# Tuning an antibody against ArsR2, swap by swap

The target is the putative arsenical resistance operon repressor ArsR2 from Halobacterium salinarum: MVQDATADGVMDASDACCAPPGNVDSDAMATDLQVLSAMGNDTRYELLRRIANADDGVCVCDLEATVGVSQSAVSQALSRLYTAGLVTRRKEGSWRYYEPTETTEVLLETLDDLRGNHE

The starting antibody Fv, numbered sequentially along its heavy (H:) and light (L:) chains, is: VH: QVQLVQSGAEVKKPGASVKVSCKASGYTFTSYAINWVRQAPRQGLEWMGMILPLFGITRYAQKFKDRVTMTRDTSTSTVYMELSSLRSEDTAVYYCARRSGDSSYTPFEYWGQGTLVTVSS VL: DIVMTQTPLSLSVTPGQPASISCRSSESLRGRGRRRRLYWYLHKPGQPPQLLIYLVSNRASGVPDRFSGSGSGTDFTLKISRVEAEDVGVYYCMQIRLLRATFGGGTKVEIK

All structures and outcomes here are computed predictions, untested by experiment.

## 1. What does H:Y105D/L:R30Q/L:L38R do?

This variant is expected to be a weaker binder, so the starting design remains the parent. In CDR-H3, H:Y105 rests against target D56 and E99, and aspartate puts a negative charge beside both, probably repelling them. In CDR-L1, L:R30Q loses hydrogen bonds to the target backbone at A52 and A54, while L:38 makes no lasting contact either way. No single swap can be blamed.

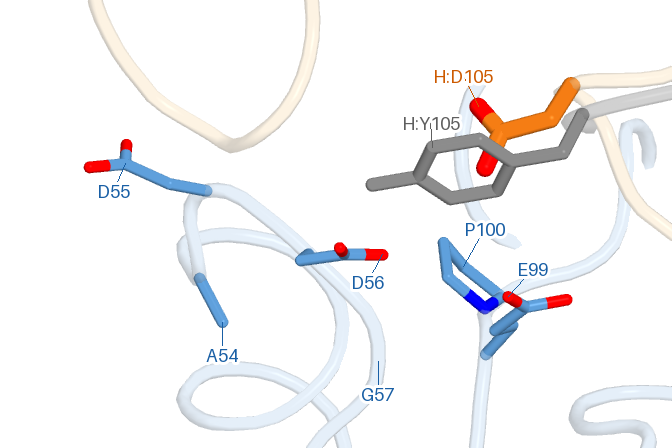
H:Y105D, with the old side chain gray, the new one orange, and target residues including D56 and E99 blue. In every panel, a dashed line is a polar contact in that particular model; the text goes by what most predictions agree on, which may be fewer bonds.

## 2. How does H:L54I/H:F55H/L:R35Y fare?

The combination is computed to be strongly unfavorable and is dropped. In CDR-L1, L:R35Y gives up salt bridges to target D56 and E99. In CDR-H2, H:F55H hydrogen-bonds to target D32 but leaves L107, and H:L54I meets T31. Losing both charge pairing and hydrophobic contact may explain the damage.

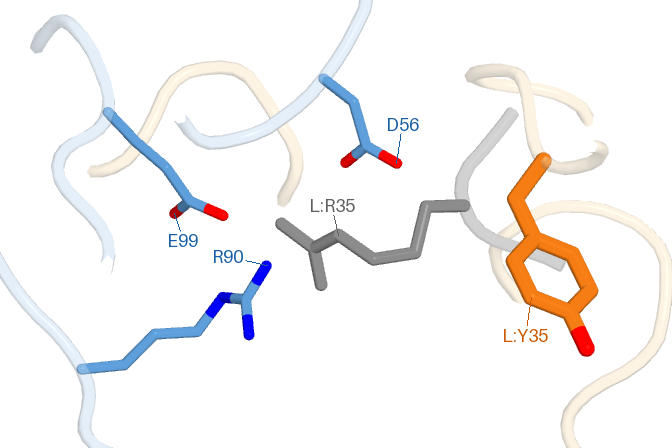
L:R35Y with target D56, R90 and E99.

## 3. What comes of H:R59H?

Predicted binding is about the same, and the parent stays. This CDR-H2 arginine forms a salt bridge with target E109 and a hydrogen bond with T110, whereas histidine simply leans on E109. New salt bridges from CDR-L1 may compensate.

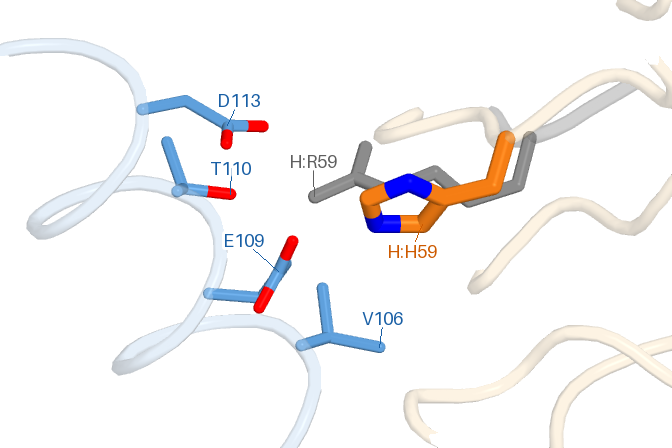
H:R59H with target V106, E109, T110 and D113.

## 4. What happens with L:L98G?

The variant is expected to be a stronger binder and becomes the parent. The CDR-L3 leucine only grazes target E109, and glycine only grazes E105. In CDR-H3, however, H:S104 gains contact with target E102, and H:Y105 with P100. Removing a bulky, little-used side chain may let the neighboring loop settle.

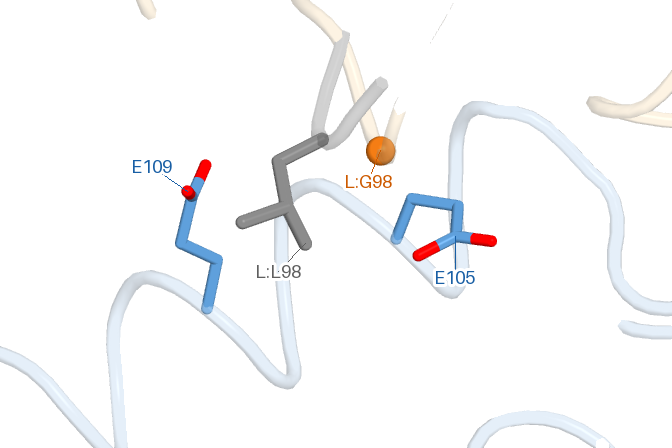
L:L98G with target E105 and E109.

## 5. Does H:I57W change anything?

The swap is computed to be roughly neutral and is not kept. In CDR-H2, tryptophan reaches target L107 as well as the V106 that isoleucine touches. But the binder shifts and H:F55 loses L107, so the larger ring seems merely to redistribute contacts.

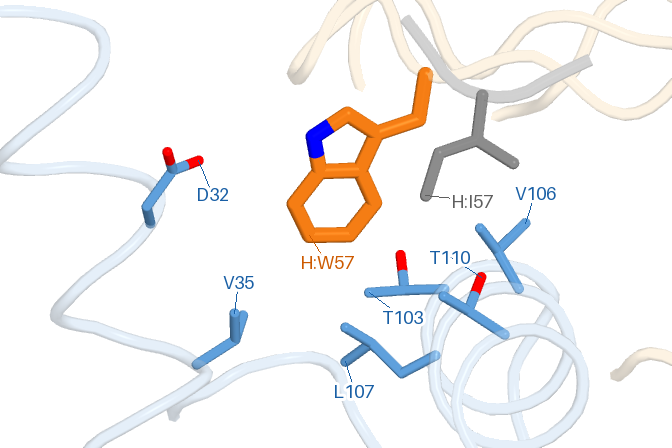
H:I57W with target residues including V106 and L107.

## 6. What about L:L99I?

Expected binding hardly moves, so the parent stands. Leucine in CDR-L3 lies against target E105 and V106, and isoleucine against E102 and E105. With size and hydrophobicity preserved, this looks like an even trade.

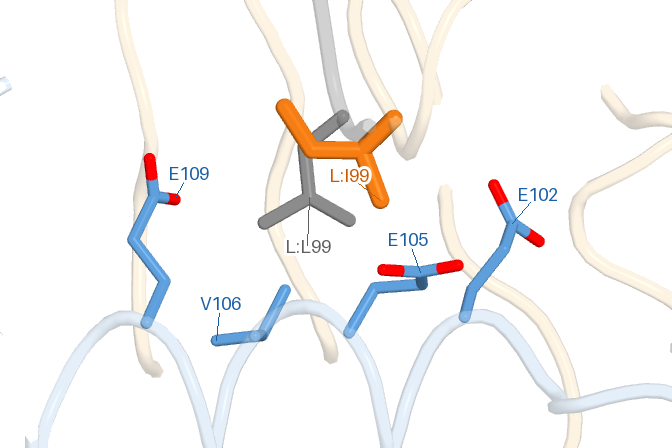
L:L99I with target E102, E105, V106 and E109.

## 7. How does H:Y105L play out?

A weaker binder is expected, and tyrosine stays. Leucine still touches target D56 and E99 but loses P100. The binder also shifts, breaking CDR-L1 hydrogen bonds to target A54 and D55, which suggests that the tyrosine helps position both loops.

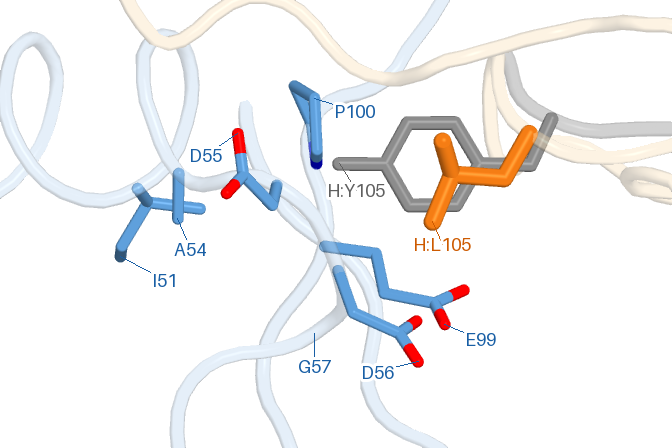
H:Y105L with target residues including D56, E99 and P100.

## 8. What is the effect of H:F55L/H:D102P/H:S104A?

Together these swaps are computed to be unfavorable and are set aside. H:F55L exchanges target L107 for D32. In CDR-H3, H:D102P trades its hydrogen bond to target T88 for a backbone one to E102, and H:S104A loses the hydroxyl's bonds to P100 and E105. This variant alone cannot separate their effects.

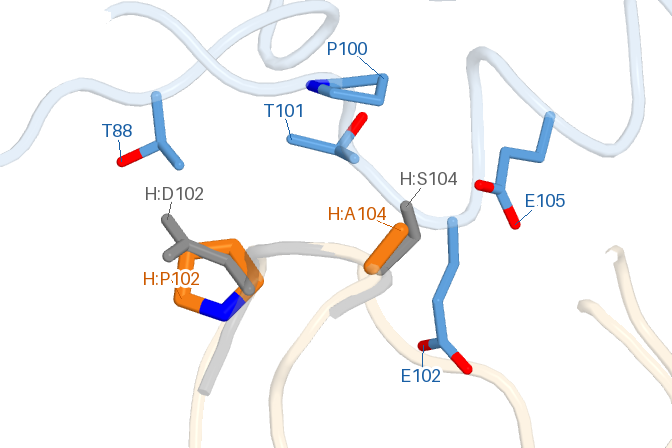
H:D102P/H:S104A with target T88, P100, T101, E102 and E105.

## 9. Where does L:R35N lead?

It is expected to give a weaker binder, so arginine remains. L:R35 pairs with target D56 and E99, while the short, neutral asparagine finds no stable partner. Those salt bridges appear to be worth having despite the like charge of target R90 nearby.

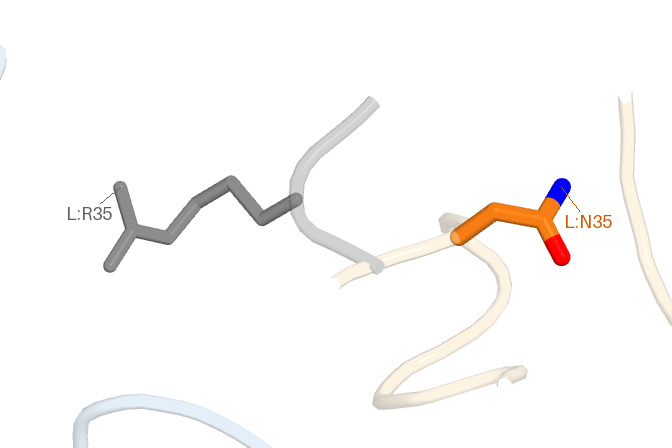
L:R35N, with the old binder overlaid on the new pose and no target residue close enough to draw.

## 10. What does L:G31N bring?

This CDR-L1 swap is computed to be unfavorable and is discarded. Glycine makes a backbone-to-backbone hydrogen bond with target D55, which asparagine only brushes, and L:R35 also loses its salt bridge to E99. Glycine may permit a loop shape that supports both interactions.

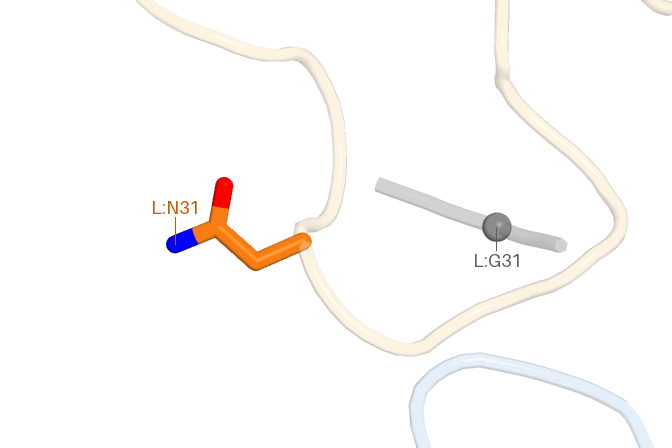
L:G31N, with the old binder laid onto the new pose and no target residue within drawing range.

## 11. How does L:L99G compare?

A stronger binder is expected, and the swap joins L:L98G in the parent. Glycine gives up most of leucine's contact with target E105 and V106. Meanwhile H:L54 reaches target V35, and H:R59 and H:D102 bond to the backbone of V106 and E102, respectively, though some other contacts lapse. Less bulk in CDR-L3 plausibly lets the heavy chain seat better.

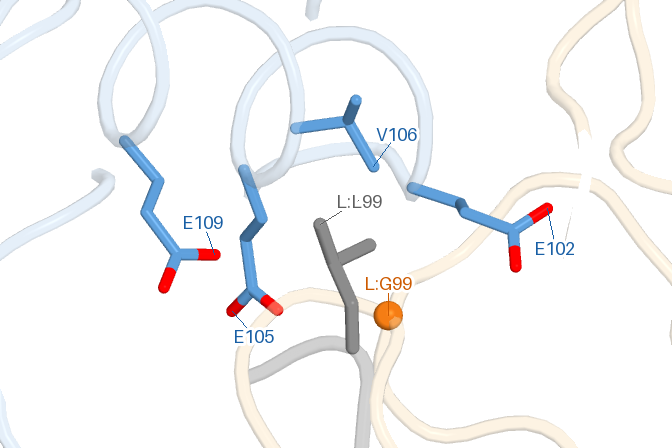
L:L99G with target E102, E105, V106 and E109.

## 12. What does H:S104A do alone?

It is computed to be about neutral, leaving the parent unchanged. Alanine loses serine's side-chain hydrogen bonds but keeps the backbone bond to target P100 and still nestles against P100 and E105. The hydroxyl seems dispensable, perhaps because it bonds about as well to water.

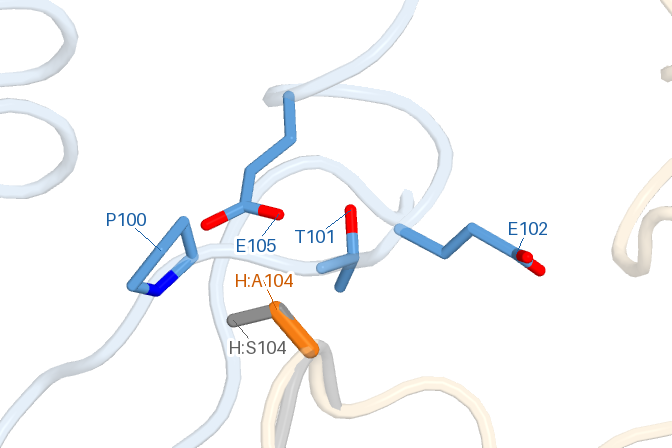
H:S104A with target P100, T101, E102 and E105.

## 13. What follows from L:G99T?

The variant is expected to be a slightly weaker binder, and glycine stays. Threonine adds contact with target E105 and V106 and hydrogen-bonds to E109. Yet H:L54 loses target V35 and H:F55 loses L36, so local gains may come at the expense of the heavy chain's fit.

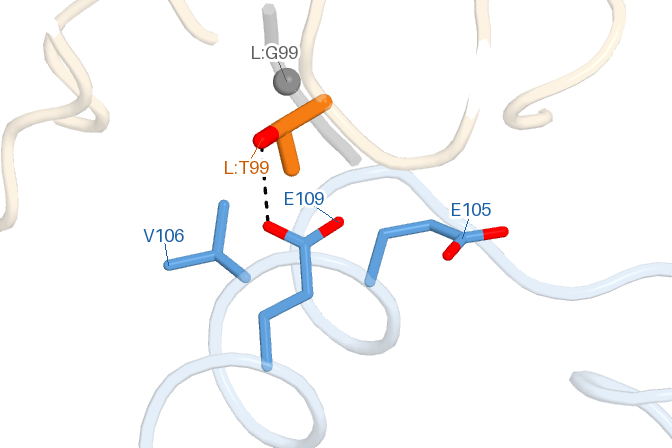
L:G99T with target E105, V106 and E109.

## 14. How does H:F55L fare by itself?

The swap is computed to be unfavorable and is not carried forward. Phenylalanine spans target D32, L36 and L107. Leucine gains a backbone hydrogen bond to D32 but leaves both target leucines, suggesting that this hydrophobic patch suits the broader ring.

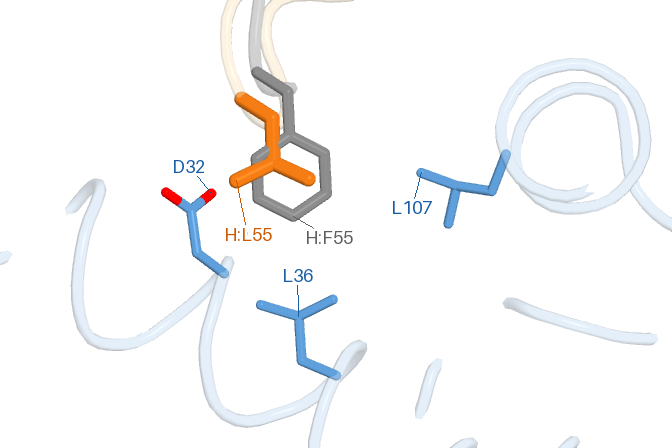
H:F55L with target D32, L36 and L107.

## 15. What happens with H:D102P/H:S104A/L:I96S?

This set is computed to be slightly favorable and becomes the parent. Proline keeps the backbone bond to target E102 and touches T88 instead of T101, alanine keeps the backbone bond to P100, and L:96 in CDR-L3 has no lasting contact before or after. Proline may stiffen the loop, but no swap can be credited alone. With variant 14, the result points to H:F55L as the likely liability in variant 8.

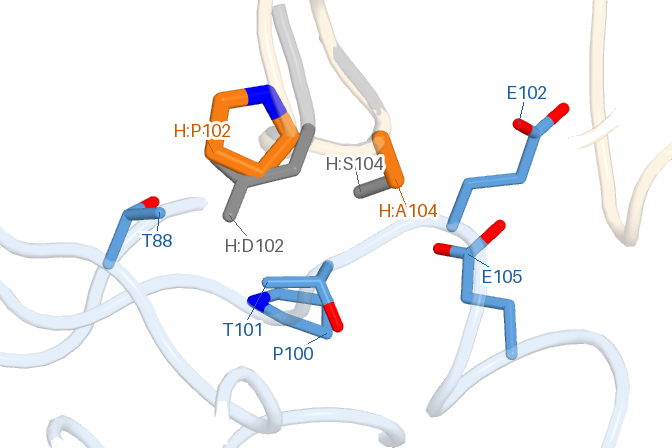
H:D102P/H:S104A beside target T88, P100, T101, E102 and E105.

## 16. What comes of H:Y105N?

The variant is expected to be a weaker binder, and the parent is retained. Tyrosine lies against target E99 and hydrogen-bonds to the backbone of D55, whereas asparagine only bonds to E99. Like leucine, it probably lacks the reach and flat surface that suit this site.

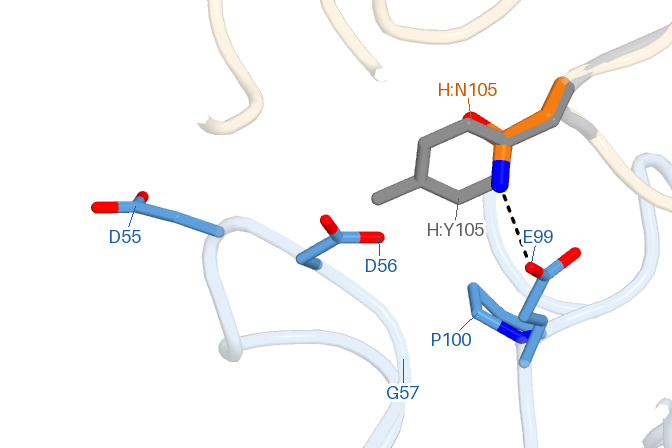
H:Y105N with target residues including D55, D56 and E99.

## The resulting design and its lessons

The best design carries H:D102P/H:S104A/L:I96S/L:L98G/L:L99G and is expected to be a much stronger binder than the start: VH: QVQLVQSGAEVKKPGASVKVSCKASGYTFTSYAINWVRQAPRQGLEWMGMILPLFGITRYAQKFKDRVTMTRDTSTSTVYMELSSLRSEDTAVYYCARRSGPSAYTPFEYWGQGTLVTVSS VL: DIVMTQTPLSLSVTPGQPASISCRSSESLRGRGRRRRLYWYLHKPGQPPQLLIYLVSNRASGVPDRFSGSGSGTDFTLKISRVEAEDVGVYYCMQSRGGRATFGGGTKVEIK

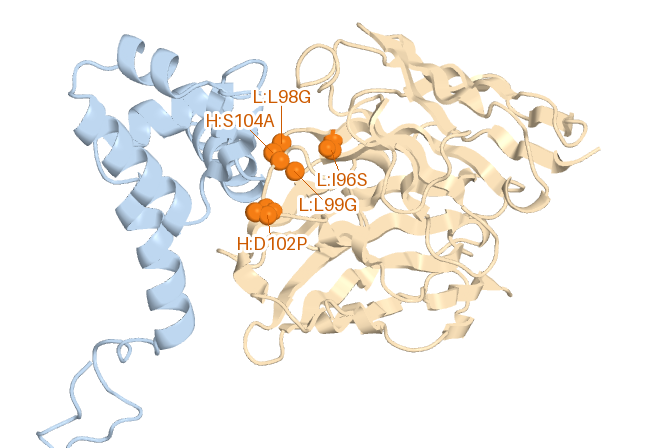
The whole final complex, with the target pale blue, the binder pale orange and side chains that differ from the start as orange spheres.

The predictions favor a binder that meets this acidic surface with positive charge. The clearest case is L:R35, against target D56 and E99. H:R99, L:R37 and H:R59 pair with target E102, E105 and E109, respectively, although H:59 tolerates histidine.

They also favor aromatic side chains at H:F55, over target L36 and L107, and at H:Y105, between D55 and E99. H:L52, H:L54 and H:I57 supply further hydrophobic contact. Backbone hydrogen bonds come from glycine at L:31, aspartate or proline at H:102, and a small residue at H:104.

In CDR-L3, glycine does best among the residues tried at L:98 and L:99, apparently by making room for the heavy chain to settle. The changes to avoid, by these predictions, are restoring bulk there, shrinking either aromatic, neutralizing L:R35 and replacing L:G31 with asparagine.